Researcher: How does a nanobody grip a surface made largely of methionine and proline, whose side chains offer little for hydrogen bonding? That is the problem at this site on CopC, a methionine-rich copper-binding protein from Sphingomonadaceae.

The target sequence is: MRSLISALATTTLIVAAPALAHPKLLASTPAANATVKPLAKVELSFSEALVARLSTAQLVMTGMPGMADHPAMPMQGRVAIGPDGKSLVVTFARPLAAGSYRLSYQVVSADTHKVEGAIEFKVR

The starting nanobody is: QVQLQESGGGLVQAGGSLRLSCAASGSISSNNYWTWYRQAPGKQREWVATMMSSGSTKYASSVEGRFTLSRDNAKNTVYLQMNSLKPEDTAVYYCNLLMDFRFYWGQGTQVTVSS

Modelled complex:
């Protein structure tokens, strides 16, 4: 008498946790903490489509080469959503002068989630 | 397009006063920042005072309470009133205008404070 032992395959259920549908910064031009030549555009690519009228960015010059103390100087740029609907594009009337910069952003996804952040870069 | 000319520097005894002027030639946009910097012999250039585009003023801690920044928009001119001068204030003072994402620099004016 051969007893057939049925091997129960233990299927491990991997339960995916619900993902929060928040826009995530995927890339920036210039890259965070980069040193670049004068540029007139900063582009931030996000994981989700953005709502233009609810998405903002502010540029601040935080320093100049060779100076330890410098007041933060807000600088006005034009904010738009790029053609893919997922990028925040900030343009300036002229290439940025040499200095240290912080671009702060507040973006709202099409599903109404809000994310804030900043990138820093230098122009030489 | 814009050129800056500083004036009002000179030799003064400690405790004295001077008024620096910086006049701009050409058109000034409404969103601008006027800044005074200074550089003493053998030292790095340092920030002194800034007039924000709103008209509010900010000062380095070493000069706050002694220096006052003002402007005359009709003349496209900023002034730095320097009171209670110290030998440590001896430097070349540079005017700077940040406008349209560009810096414009003056050639500097010498301030010498004797003890």

Modeller: All structures and binding outcomes here are computational estimates, and none has been measured. Numbering is sequential along each chain, without an antibody scheme. Each variant is built on and compared with the best design so far, the reference.

Researcher: What happens with Y33F and F101I together? The binder's Tyr33, in CDR1, rests on target Met73 and Pro74 and hydrogen-bonds to the Pro74 backbone. Its Phe101, in CDR3, touches target Met75, Phe92 and Leu96.

Modeller: Predicted affinity decreases sharply, and no reliable placement of the binder emerges. Isoleucine may cover that greasy patch less well than a ring, but this variant cannot separate the edits.

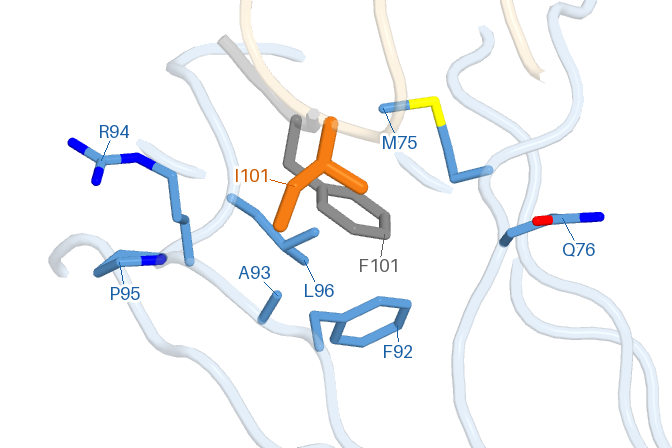
Binder edit F101I near target Met75, Phe92 and Leu96, with the old side chain gray, the new one orange and target residues blue. Each close-up shows one of several predicted models, with close polar atoms joined by dashes; a bond that most other predictions lack is treated as absent in the text.

Researcher: And Y33L alone, replacing the ring against target Met73 and Pro74?

Modeller: The calculation disfavors it, leaving the binding geometry uncertain. Leucine is hydrophobic but lacks both the flat face and the hydroxyl, and either loss could matter.

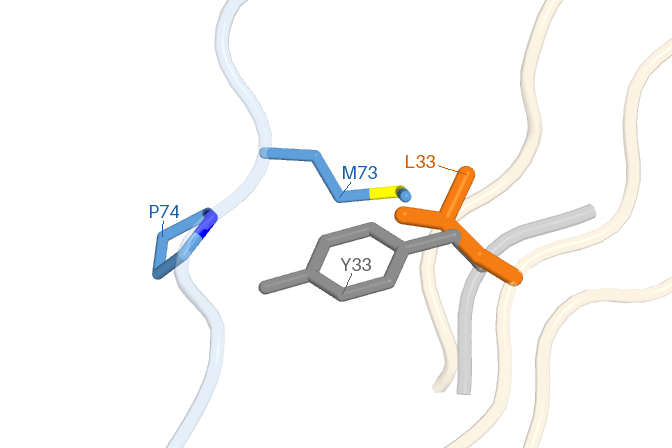
Binder edit Y33L beside target Met73 and Pro74.

Researcher: Y33F alone keeps the ring at that spot and removes the hydroxyl. What follows?

Modeller: The modelled interface is essentially as good as before, and the reference stays. Phe33 still meets target Met73 and Pro74, so the hydrogen bond seems dispensable. That points to F101I as the likely liability in the earlier pair.

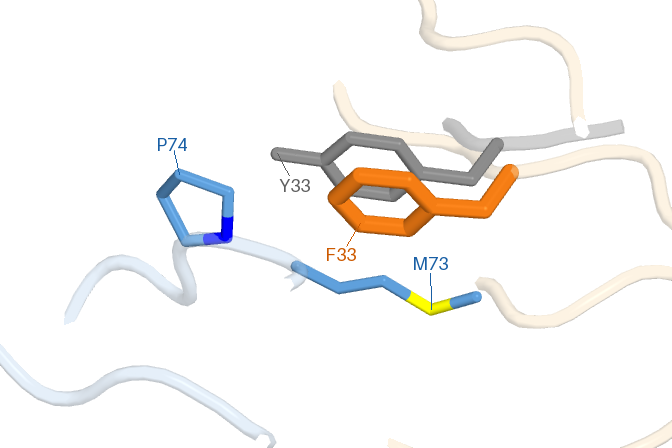
Binder edit Y33F with target Met73 and Pro74.

Researcher: What about Y33F with M52Y? The binder's Met52, in CDR2, only grazes target Ala72 and Pro74.

Modeller: Predicted affinity increases, and both edits enter the reference. Phe33 keeps its packing, while Tyr52 hydrogen-bonds to the target's Ala72 backbone. Since Y33F alone is neutral, the gain probably comes from Tyr52 reaching a polar partner in the main chain.

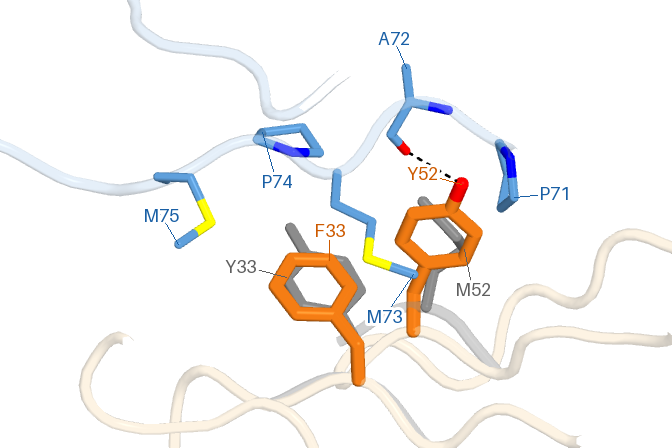
Binder edits Y33F and M52Y along target Pro71 through Met75.

Researcher: How does R102Q fare? The binder's Arg102, in CDR3, lies against target Arg94.

Modeller: The modelled interface improves, so Gln102 is carried forward. It still touches Arg94, and the binder's framework Gln44 gains contact with target Gly66. A neutral amide presumably preserves the packing while relieving repulsion between positive charges.

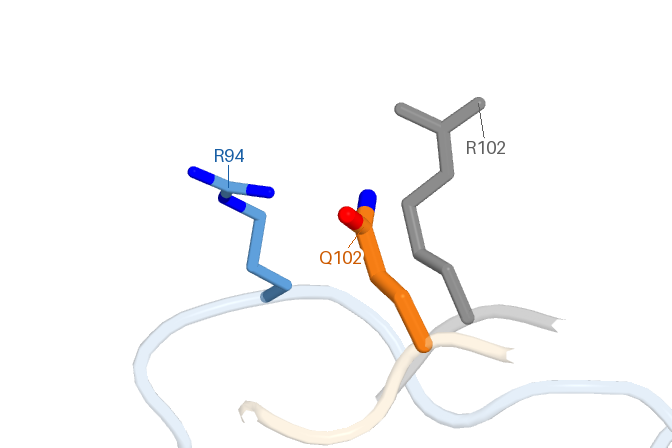
Binder edit R102Q next to target Arg94.

Researcher: Suppose F33Y comes with L98G. The binder's Phe33 covers target Met73 and Pro74, and its CDR3 Leu98 touches Met73.

Modeller: That pair is computed to be strongly unfavorable, with no dependable model of the complex. Tyrosine served at 33 earlier, so suspicion falls on glycine, which removes a hydrophobic side chain and may loosen the loop. It isn't tested alone, though.

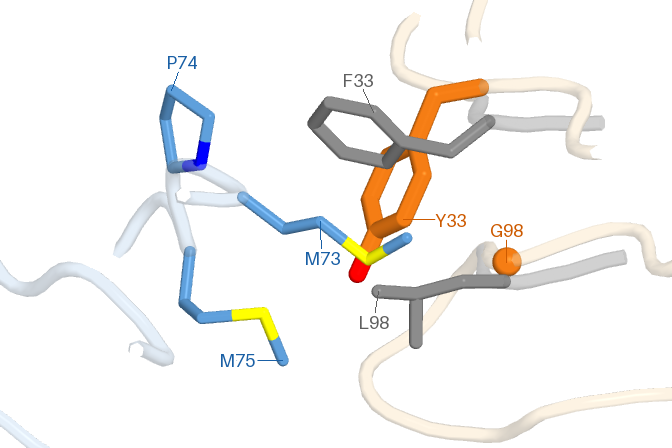
Binder edits F33Y and L98G near target Met73, Pro74 and Met75.

Researcher: What does F33L do at the contact with target Met73 and Pro74?

Modeller: Predicted affinity decreases steeply, and the binder's position is unresolved. No hydroxyl is lost this time, which suggests that leucine's branched shape is a poor substitute for the ring.

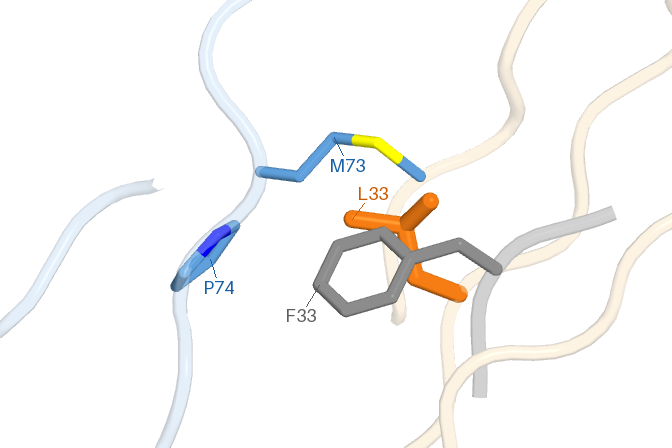
Binder edit F33L against target Met73 and Pro74.

Researcher: And T35R with F101Y? The binder's Thr35, in CDR1, brushes target Met73, while Phe101 now meets target Met75, Gln76, Phe92 and Ala93.

Modeller: The modelled interface deteriorates. Arg35 only skims target Met64, His70 and Met73. Tyr101 contacts target Met75, Phe92, Ala93, Arg94 and Leu96, and hydrogen-bonds to the Gln76 backbone and, through its main chain, to Ala97. The binder's Thr50 and Trp105 gain methionine contacts, but its Gln44 and Gln102 lose their packing. A charge among methionines might outweigh the gains, although neither edit is isolated.

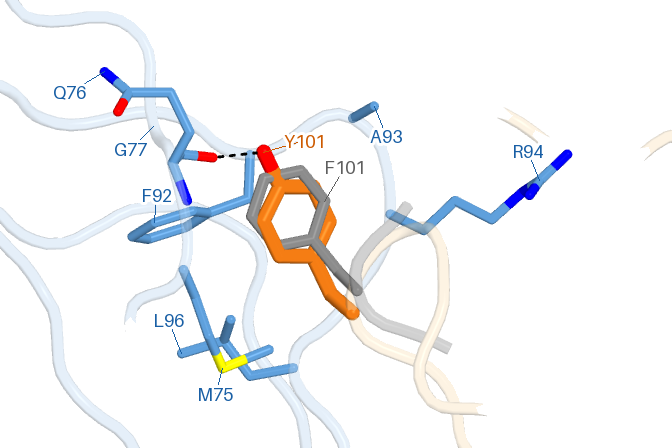
Binder edit F101Y near target Met75, Gln76, Phe92 and Ala93.

Researcher: F33W puts a larger ring system where phenylalanine meets target Met73 and Pro74. How does it compare?

Modeller: It is heavily disfavored by the calculation, which settles on no trustworthy arrangement. The indole may be too bulky, so aromatic character alone seems insufficient.

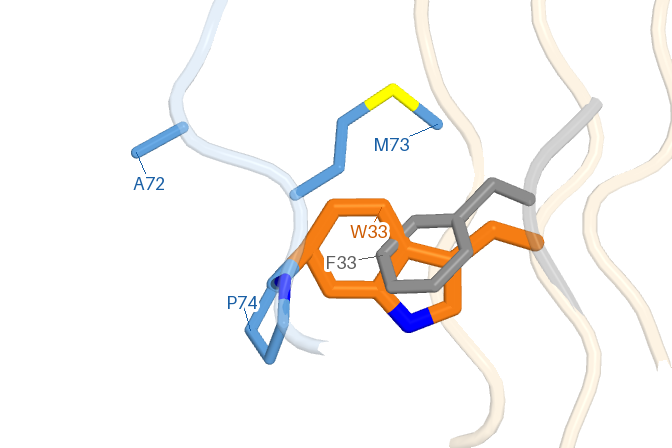
Binder edit F33W beside target Ala72, Met73 and Pro74.

Researcher: What of Y52V with L98M? The binder's Tyr52 bonds to the target's Ala72 backbone, and Leu98 leans on target Met73.

Modeller: Predicted affinity decreases greatly. Val52 touches target Pro71 and Met98 reaches target Met61, Met73 and Met75, but the whole binder shifts. Its Asn31 now bonds to the Pro74 backbone, Phe33 trades Pro74 for His70 and Pro71, and framework Tyr37 loses its Met67 contact and its hydrogen bond to His70. The new contacts apparently cannot repay those losses, whichever edit causes the shift.

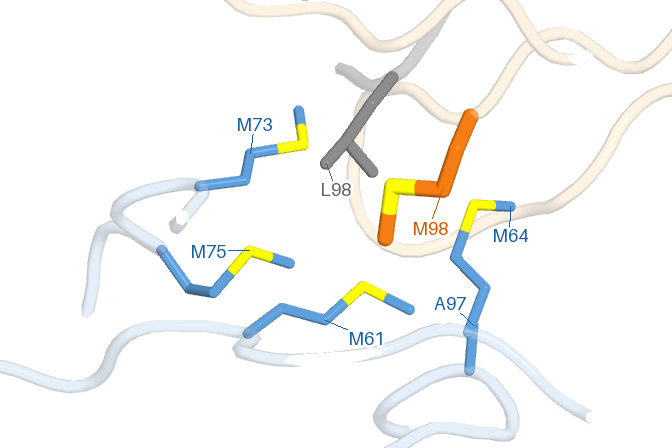
Binder edit L98M among target Met61, Met64, Met73, Met75 and Ala97.

Researcher: How about F103M? The binder's Phe103, in CDR3, sits against target Met61, Met64 and Ala97.

Modeller: The modelled interface improves markedly, and this variant becomes the reference. Met103 has the same partners, while the binder's Tyr104 gains a hydrogen bond to target Arg94. A flexible thioether may settle among methionines better than a rigid ring, though the contacts alone hardly explain so large a change.

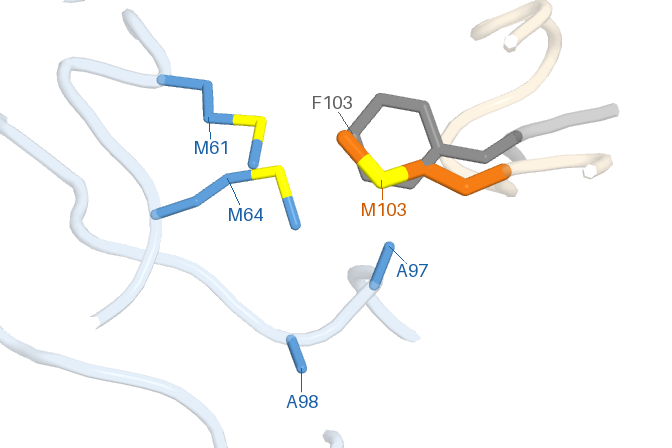
Binder edit F103M with target Met61, Met64 and Ala97.

Researcher: F33N swaps the ring on target Met73 and Pro74 for a small amide. What is the result?

Modeller: A large decrease in predicted affinity. Asn33 scarcely reaches either residue, and the binder's Thr50 loses target Pro71. Asparagine is probably too short and polar to cover this surface.

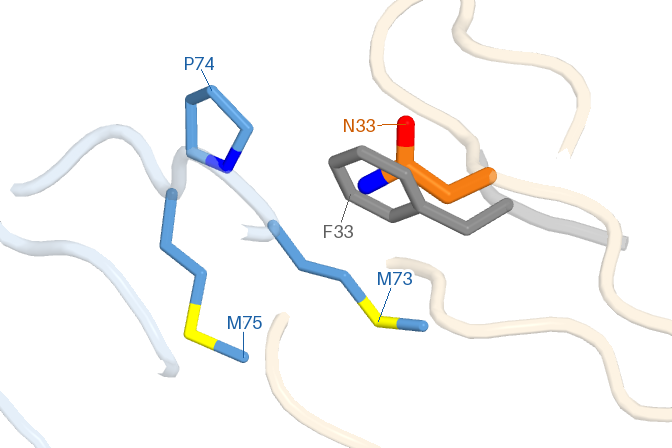
Binder edit F33N near target Met73, Pro74 and Met75.

Researcher: And F33H, with an imidazole in place of the phenyl facing those same target residues?

Modeller: It is computed to be unfavorable, though less so than asparagine. His33 touches Met73 and hydrogen-bonds to the Pro74 backbone, but no longer packs against that proline. The binder's Thr35 picks up Met73 and Tyr52 picks up Pro74, while Thr50 loses Pro71. The smaller, more polar ring seems only a partial replacement, even with a hydrogen bond.

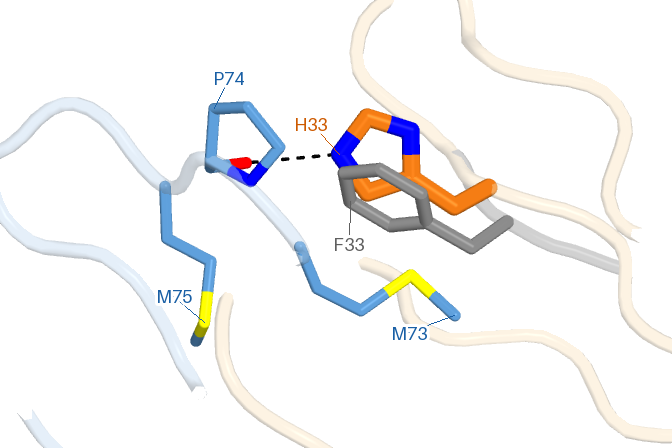
Binder edit F33H alongside target Met73, Pro74 and Met75.

Researcher: What does Q102R do in this background? The binder's Gln102 currently touches target Arg94 and hydrogen-bonds to the Pro95 backbone.

Modeller: Predicted affinity decreases. Arg102 still contacts Arg94, but the Pro95 bond disappears, as does the bond from the binder's Tyr104 to Arg94. Both directions of this swap are consistent with a cost for adjacent positive charges.

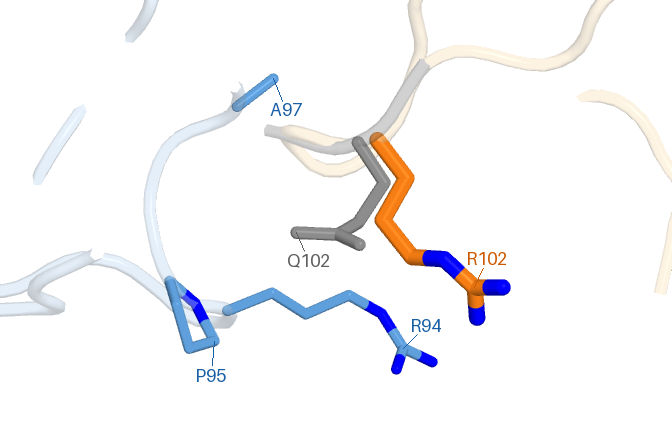
Binder edit Q102R near target Arg94, Pro95 and Ala97.

Researcher: Consider N31R with Y52T. The binder's Asn31, in CDR1, lightly touches target Pro74, Met75 and Gln76, and Tyr52 bonds to the Ala72 backbone.

Modeller: The calculation strongly disfavors the pair and gives no credible binding mode. Threonine is probably too short to keep tyrosine's bond, but the long, charged arginine could also be responsible.

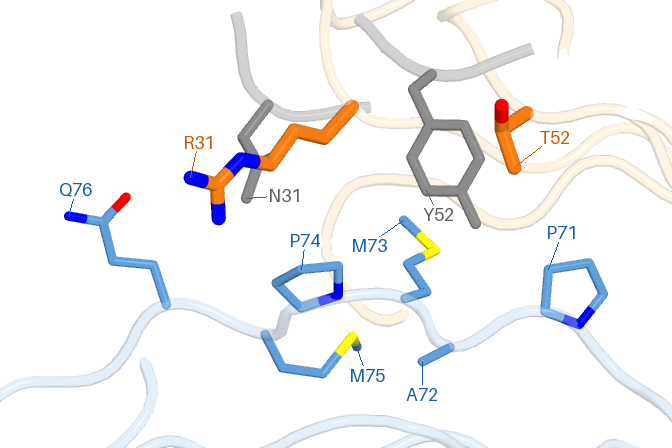
Binder edits N31R and Y52T along target Pro71 through Gln76.

Researcher: What comes of Y52L with L98F? Tyr52 has that same backbone bond, and the binder's Leu98 now contacts target Met73 and Met75.

Modeller: The modelled interface deteriorates severely, and new contacts cannot be assigned with confidence. Leucine's side chain cannot hydrogen-bond, and phenylalanine might crowd the methionines. Their separate effects are unknown.

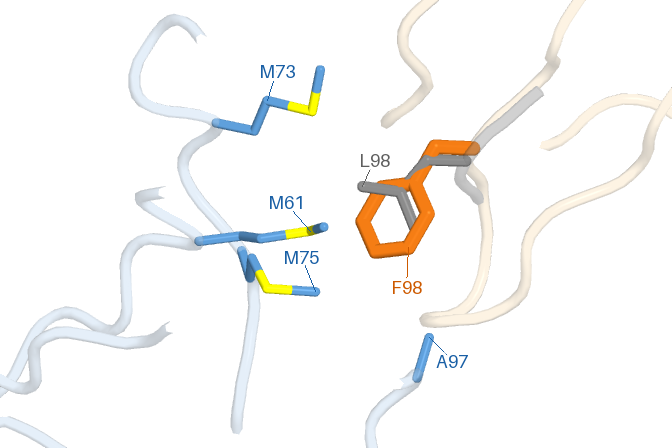
Binder edit L98F among target Met61, Met73, Met75 and Ala97.

Researcher: And D100Y with M103S? In CDR3, the binder's Asp100 is at the fringe of target Arg94, while Met103 lies on target Met61, Met64 and Ala97.

Modeller: Predicted affinity decreases substantially, with no well-defined complex. Serine would likely leave the hydrophobic patch uncovered, and tyrosine removes a negative charge near Arg94. Either or both could contribute.

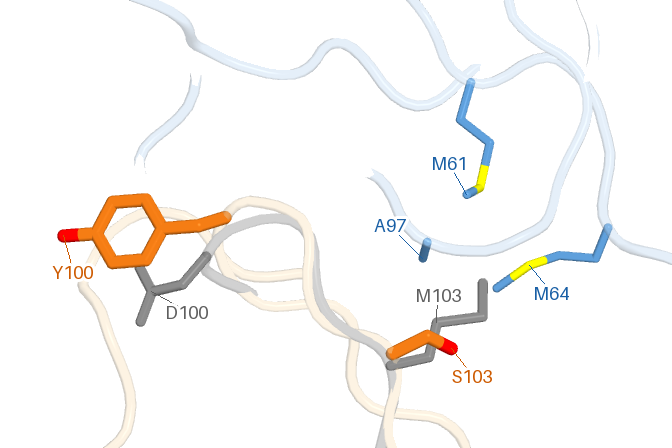
Binder edits M103S and D100Y, with target Met61, Met64 and Ala97.

Researcher: Which design comes out best overall?

Modeller: The one carrying Y33F, M52Y, R102Q and F103M. Its interface is confidently modelled, and its predicted affinity is far above that of the start.

Its sequence is: QVQLQESGGGLVQAGGSLRLSCAASGSISSNNFWTWYRQAPGKQREWVATMYSSGSTKYASSVEGRFTLSRDNAKNTVYLQMNSLKPEDTAVYYCNLLMDFQMYWGQGTQVTVSS

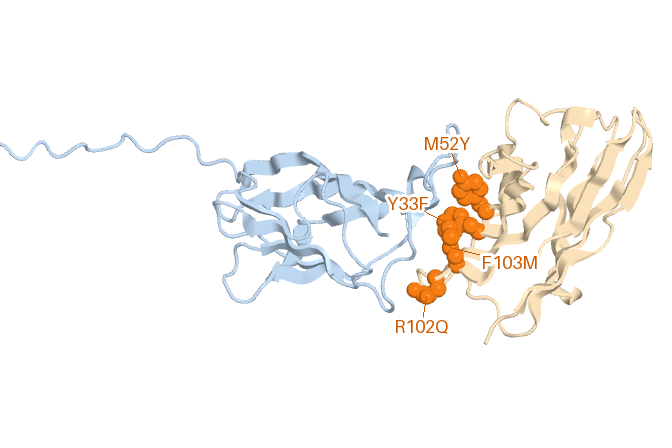
The final complex, with the target pale blue, the binder pale orange and side chains that differ from the start as orange spheres.

Researcher: What does this target want from a binder?

Modeller: The predictions favor hydrophobic side chains matched in shape to each patch. Binder position 33 suits phenylalanine or tyrosine against target Met73 and Pro74, and 103 prefers methionine to phenylalanine beside target Met61, Met64 and Ala97. The binder's Leu98 and Phe101 cover the region around target Met75, although their replacements appear only in paired edits. Framework Tyr37, Arg45, Trp47 and Trp105, never varied, meet the target loop from Met64 to Pro71.

For polar contacts, the predictions favor tyrosine at binder position 52, reaching the target's Ala72 backbone, and neutral glutamine at 102, beside target Arg94 and Pro95. They argue against arginine at 102 and against leucine, tryptophan, asparagine or histidine at 33. More tentatively, they discourage shrinking the binder's side chains at 52, 98, 101 or 103.